Biochemist: A tyrosine on one of the target's helices touches both helices of our 63-residue minibinder. The target is an HTH iclR-type domain-containing protein from Moraxellaceae.

Its sequence is: MAQSTKRALKIIKAMRSATFSGISVTELAQSVGTSAVNICRDLDDLMDEGMVEKRDDGRYQLSVAMLQIAAAYQTDYNRMASRLAEINNRINNH

The binder starts as: SKERLLEIGEHEIREFSNSAKSKAKEELRELGLDGAIELVLEFIDEHKDFMISSFKREIRRMR

Co-folded model of the target and the binder:
């Protein structure tokens, strides 16, 4: 995986934590550990791909399409996590 | 046994991850977001690795 791909993944992770409040370039640069120039470049690429949207307040967030993907994943994750909890209960309650 | 339950749990995580990757890829293509596929699949793989490591650590710490 290219270094820019790894940096983009870190940006997406940070945006997932700020889904409703959005996140600024400065905050992303701090969270990811890179320059604001690199963040701006990555955000432009992510917006071109439809993954990220710029808010009216200048902060960035995941696009509606990406939020829909994330919601479906969360539903399936919750179902799987319940099965793992069942396995843990068998071990803990023996 | 702990080893059997570790095997079952790891299998559940891997099956979830494989299914999630397939579903996400299909949905991204339908939405015209082909450029996002690689990044999303990598996220899912990293999450799978984290889940497996966390699950193994928790089970192995039990008496």
């Amino acid at each position: 995986m290219a270094q820019s791909t790894k940096r983009a993944l870190k940006i997406i992770k940070a945006m997932r934590s700020a889904t409703f409040s959005g996140i600024s370039v400065t905050e992303l640069a701090q969270s990811v550990g890179t320059s604001a120039v690199n963040i701006c470049r990555d955000l432009d690429d992510l917006m071109d791909e439809g993954m990220v949207e710029k808010r009216d307040d200048g902060r960035y967030q995941l696009s509606v399409a990406m939020l829909q993907i994330a919601a479906a994943y969360q539903t399936d994750y919750n179902r799987m996590a319940s099965r793992l909890a069942e396995i843990n209960n068998r071990i803990n309650n023996h | 046994s702990k080893e059997r339950l570790l095997e079952i749990g790891e299998h559940e995580i891997r099956e979830f991850s494989n299914s999630a990757k397939s579903k996400a890829k299909e949905e991204l293509r339908e939405l015209g977001l082909d450029g996002a596929i690689e990044l999303v699949l990598e996220f899912i793989d990293e999450h799978k690795d984290f889940m497996i490591s966390s699950f193994k650590r928790e089970i192995r710490r039990m008496r």

How are replacements in the binder judged?

Structural biologist: Structures and binding changes alike are computed, with nothing measured at the bench. That tyrosine, Tyr73, meets binder Phe16 and Ala20 on helix 1, and Ile44 and His47 on helix 2.

Biochemist: What happens with Phe16 to Leu, Glu27 to Leu and Phe43 to Met?

Structural biologist: Computed binding goes down sharply, and no reliable complex emerges. Binder Phe16 ordinarily lies against target Tyr73, Asp76, Tyr77 and Met80. Leucine may underfill that patch, though the other replacements could share the blame.

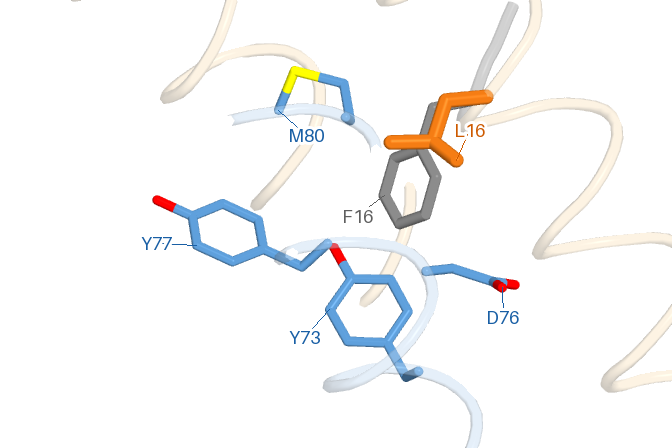
Phe16 to Leu, with the old side chain gray, the new one orange, and target Tyr73, Asp76, Tyr77 and Met80 blue. These views use one predicted model apiece and draw its polar contacts as dashes; some don't hold up in repeat predictions, and the text doesn't count them.

Biochemist: And Glu27 to Met, Glu42 to Ala and His47 to Gln?

Structural biologist: They are predicted to be harmless, but the starting design stays. Methionine keeps target Ile69 and adds Ala72, perhaps offsetting reduced packing at binder positions 42 and 47 and a lost hydrogen bond to target Tyr73.

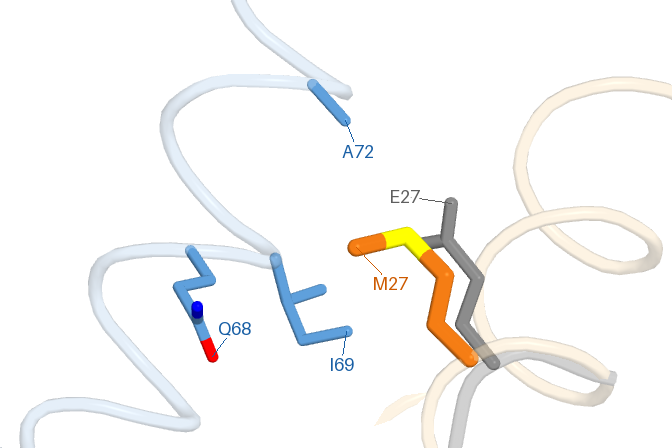
Glu27 to Met, with target Gln68, Ile69 and Ala72.

Biochemist: What about Glu12 to Gln, Phe16 to Tyr and Phe43 to Leu?

Structural biologist: That set is predicted to be very harmful. Tyrosine and leucine keep their predecessors' partners, but neutral glutamine loses the salt bridge to target Arg83, one plausible cause.

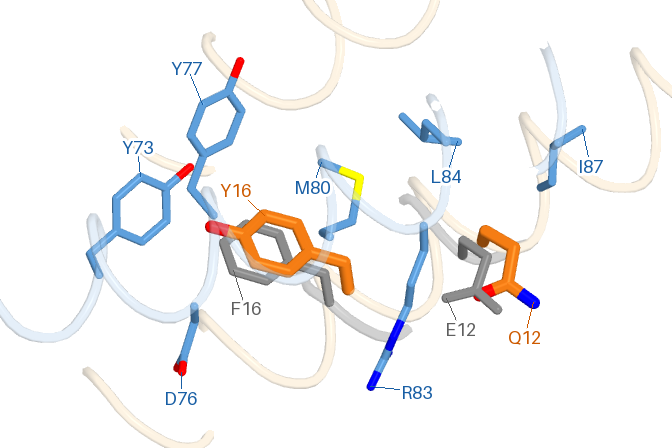
Phe16 to Tyr and Glu12 to Gln, with target Tyr73, Met80 and Arg83.

Biochemist: Leu5 to Thr, Ile8 to Glu and Leu31 to Lys?

Structural biologist: Computed binding goes up, making this the best design so far, with all three carried forward. Along helix 1, threonine touches target Ile87 as well as Ile91, glutamate gains a salt bridge to Arg90, and lysine trades packing on Ile69 for a hydrogen bond to Gln68. Matching those polar partners may explain the gain.

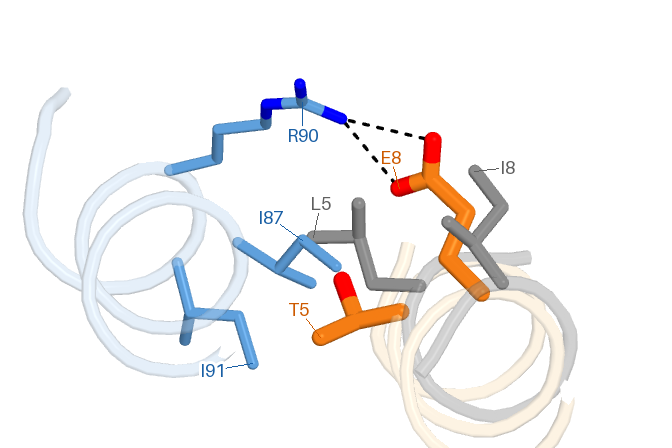
Leu5 to Thr and Ile8 to Glu, with target Ile87, Arg90 and Ile91.

Biochemist: From there, Ala20 to Lys, Glu27 to Gln and Phe43 to Tyr?

Structural biologist: Computed binding falls steeply, and the binder's placement is uncertain. Its Ala20 sits against target Tyr73, where a long lysine may not fit.

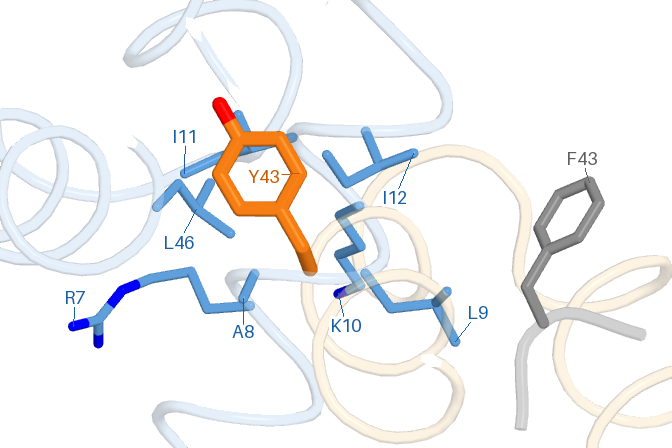
Phe43 to Tyr laid onto the earlier pose, with target Ala8, Leu9 and Ile12.

Biochemist: How about Glu27 to Thr, Leu28 to Arg and Glu42 to Asp?

Structural biologist: These are predicted to do considerable harm. Threonine still touches target Ile69, but arginine gives up leucine's contact there, and aspartate finds no steady partner. Links to target Gln68 and Lys13 also disappear. Binder position 28 may need a nonpolar side chain.

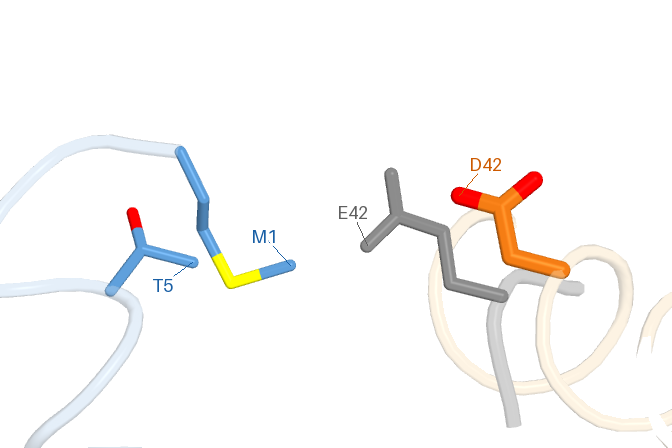
Glu42 to Asp, with target Met1 and Thr5.

Biochemist: Leu28 to Glu, Glu42 to Arg and Phe43 to Tyr?

Structural biologist: Computed binding goes far down, leaving no dependable structure. Either charge at binder position 28 now accompanies a large loss, consistent with target Ile69 preferring a hydrophobic neighbor.

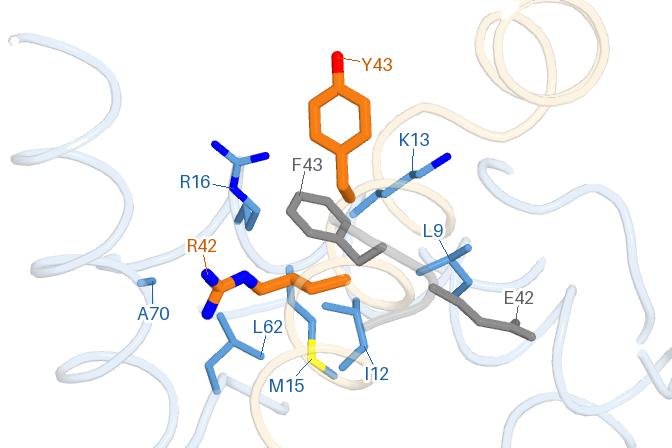
Phe43 to Tyr and Glu42 to Arg on the earlier pose, with target Leu9, Lys13 and Arg16.

Biochemist: What of Ile13 to Tyr, Val40 to Gly and Glu46 to Lys?

Structural biologist: They are predicted to be strongly harmful. Only the old contacts can be trusted: with target Leu84, Met66 and Lys13, respectively. Tyrosine might crowd, glycine can destabilize a helix, and lysine reverses a salt bridge partner's charge.

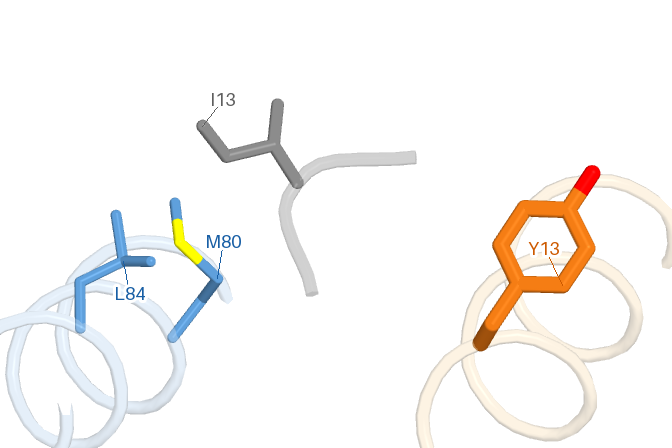
Ile13 to Tyr on the earlier pose, with target Met80 and Leu84.

Biochemist: Glu12 to Asn, Ile13 to Ala and Leu33 to Met?

Structural biologist: Computed binding drops heavily, with no clear docking. Asparagine removes the charge facing target Arg83, and alanine offers Leu84 less surface. The effect at binder loop position 33, beside target Gly50, is unclear.

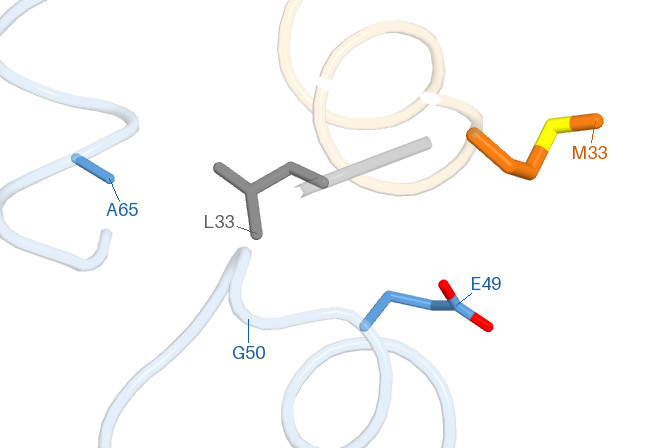
Leu33 to Met on the earlier pose, with target Glu49, Gly50 and Ala65.

Biochemist: And Glu8 to Lys, Phe43 to Tyr and His47 to Val?

Structural biologist: Computed binding is about unchanged, so none is kept. Lysine puts a like charge near target Arg90, and valine packs on Tyr73 and Tyr77 without histidine's hydrogen bond. The new tyrosine hydrogen bonds to target Arg16, perhaps compensating, so it need not have caused the earlier losses.

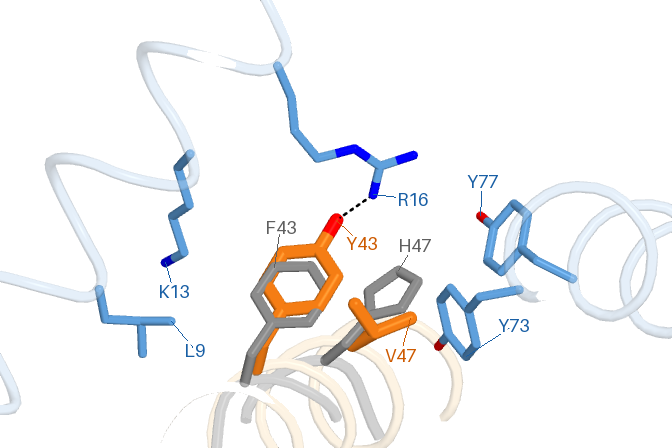
Phe43 to Tyr and His47 to Val, with target Arg16, Tyr73 and Tyr77.

Biochemist: Binder Thr5 to Val, Ile59 to Val and Met62 to Arg?

Structural biologist: Together they are predicted to be harmless, and the best design so far stands. The valines preserve packing around target Ile91. Arginine loses methionine's contacts with target Asn88 and Ile91, which seem dispensable here.

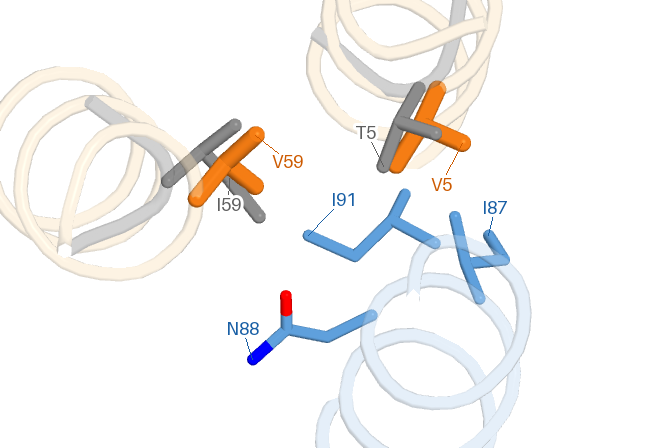
Thr5 to Val and Ile59 to Val, with target Ile87, Asn88 and Ile91.

Biochemist: What about Thr5 to Arg, Val40 to Gln and Glu46 to Gln?

Structural biologist: A large fall in computed binding follows, without a credible arrangement. Placing a polar group by target Met66 or removing the charge paired with Lys13 could contribute, as could arginine near Ile91.

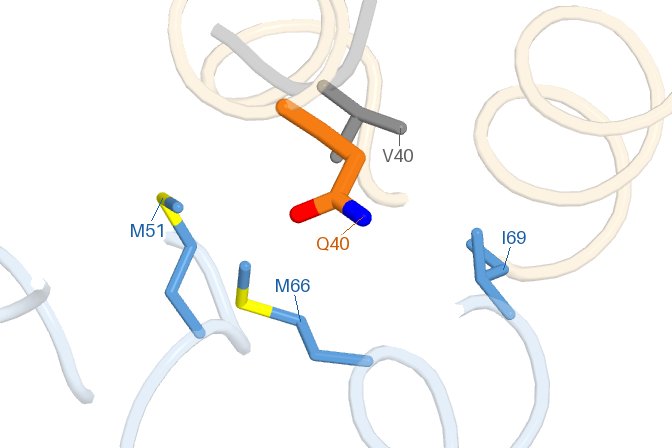
Val40 to Gln, with target Met51, Met66 and Ile69.

Biochemist: Glu8 to Ile, Ala20 to Thr and Met62 to Leu?

Structural biologist: This combination is predicted to be very harmful, and its contacts are unresolved. Binder positions 8 and 62 tolerate other changes, so suspicion falls on branched threonine crowding target Tyr73.

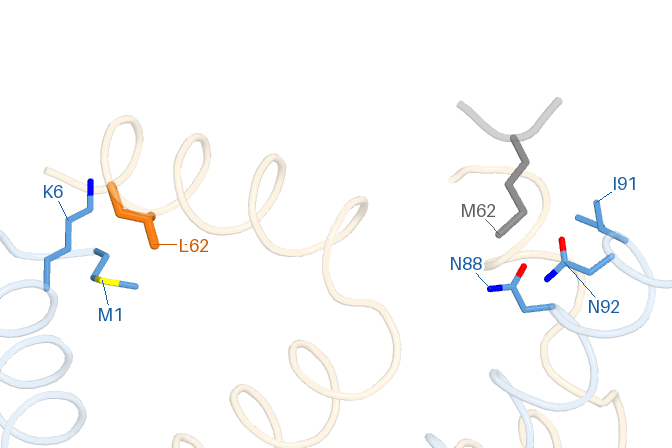
Met62 to Leu on the earlier pose, with target Asn88, Ile91 and Asn92.

Biochemist: Glu8 to Asp, Glu12 to Phe and Glu27 to Ile?

Structural biologist: Computed binding plunges, and the binder has no settled position. Phenylalanine cannot form glutamate's salt bridge with target Arg83, again suggesting that pairing matters.

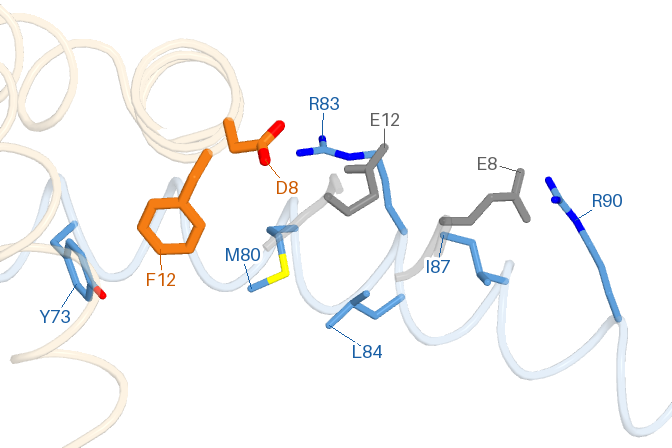
Glu12 to Phe and Glu8 to Asp on the earlier pose, with target Arg83, Ile87 and Arg90.

Biochemist: How do Ala24 to Leu, Leu39 to Ile and Glu42 to Leu fare?

Structural biologist: They are predicted to be helpful, and all join the best design so far. Binder Leu24 packs against target Ile69 and Tyr73, where alanine only grazes Ile69. On helix 2, Ile39 keeps target Ala8, Leu9 and Met51, while Leu42 covers target Met1, Thr5, Lys6 and Leu9, a patch the glutamate hardly reaches. Binder Glu38 also gains a hydrogen bond to target Thr5. Fuller nonpolar packing probably helps, though no replacement is isolated.

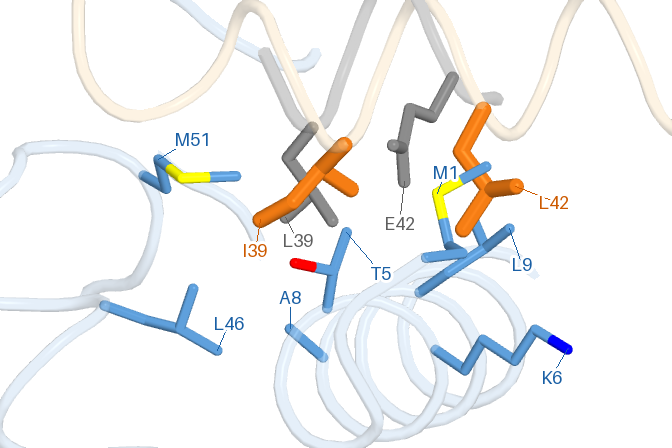
Leu39 to Ile and Glu42 to Leu, with target Met1, Thr5, Leu9 and Met51.

Biochemist: On that design, Leu33 to Phe, Leu42 to Ile and Phe43 to Met?

Structural biologist: Computed binding goes down. Binder Phe33 keeps the same partners, but Ile42 retains only target Met1, and Met43 exchanges target Lys13 and Tyr73 for Ile12. Side-chain shape seems to matter as well as hydrophobicity.

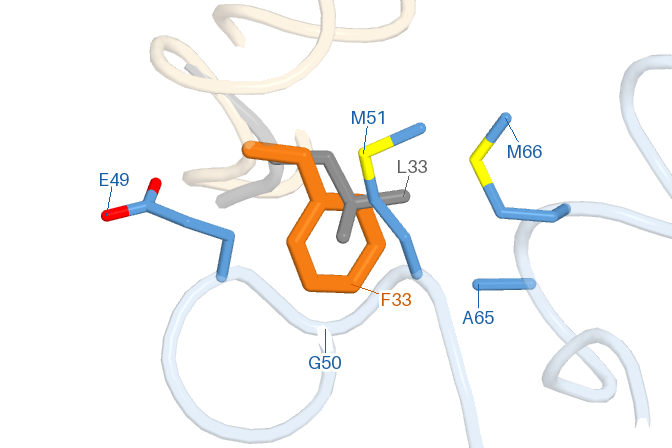
Leu33 to Phe, with target Gly50 and Ala65.

Biochemist: Ala20 to Arg, Leu24 to Arg and Glu46 to Trp?

Structural biologist: Those are predicted to be severely harmful, with no convincing complex. The arginines probably suit the surface of target Ile69 and Tyr73 poorly, and tryptophan cannot keep the salt bridge to Lys13.

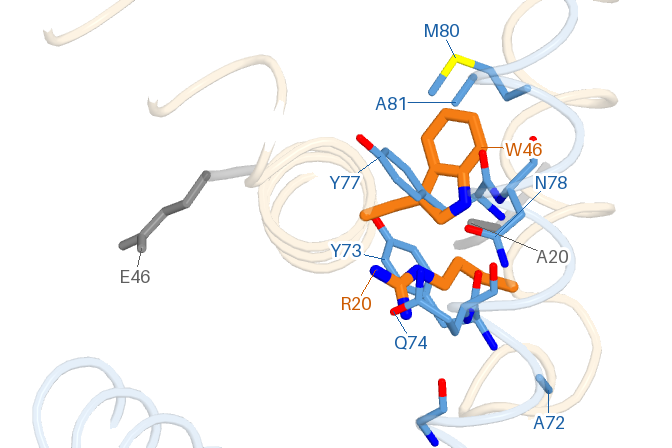
Glu46 to Trp and Ala20 to Arg on the earlier pose, with target Tyr73, Tyr77 and Met80.

Biochemist: Which design is best overall?

Structural biologist: The one combining Leu5 to Thr, Ile8 to Glu, Ala24 to Leu, Leu31 to Lys, Leu39 to Ile and Glu42 to Leu. Its predicted binding is far better than the starting design's, and its interface is confidently modelled.

Its sequence is: SKERTLEEGEHEIREFSNSAKSKLKEELREKGLDGAIEIVLLFIDEHKDFMISSFKREIRRMR

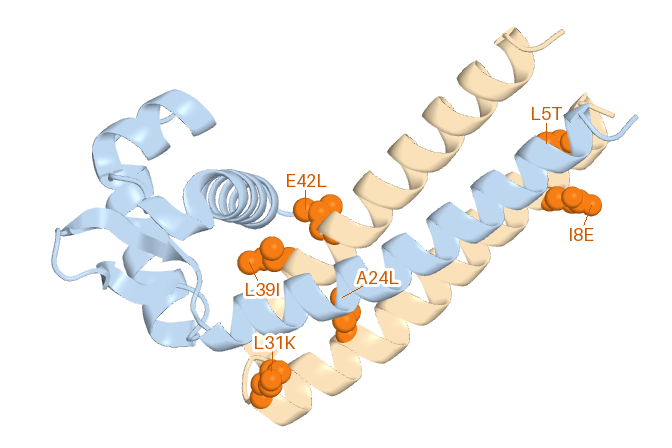
The whole final complex, with the target pale blue, the binder pale orange and side chains differing from the start as orange spheres.

Biochemist: So what does this target want from a binder?

Structural biologist: The predictions favor a nonpolar core, with binder Phe16, a small Ala20, Leu24 and Leu28 along the target surface from Ile69 to Met80, and binder Ile13 against target Leu84. On helix 2, they favor Ile39, Leu42 and an aromatic residue at 43 around target Leu9. Around that core, they favor binder Glu12 and Glu46 opposite target Arg83 and Lys13, while binder positions 8, 47 and 62 look more forgiving.

They disfavor enlarging binder Ala20, putting charge at 24 or 28, removing the acids at 12 or 46, and swapping Val40 for glycine or glutamine. Because the replacements come in groups, each preference remains an inference.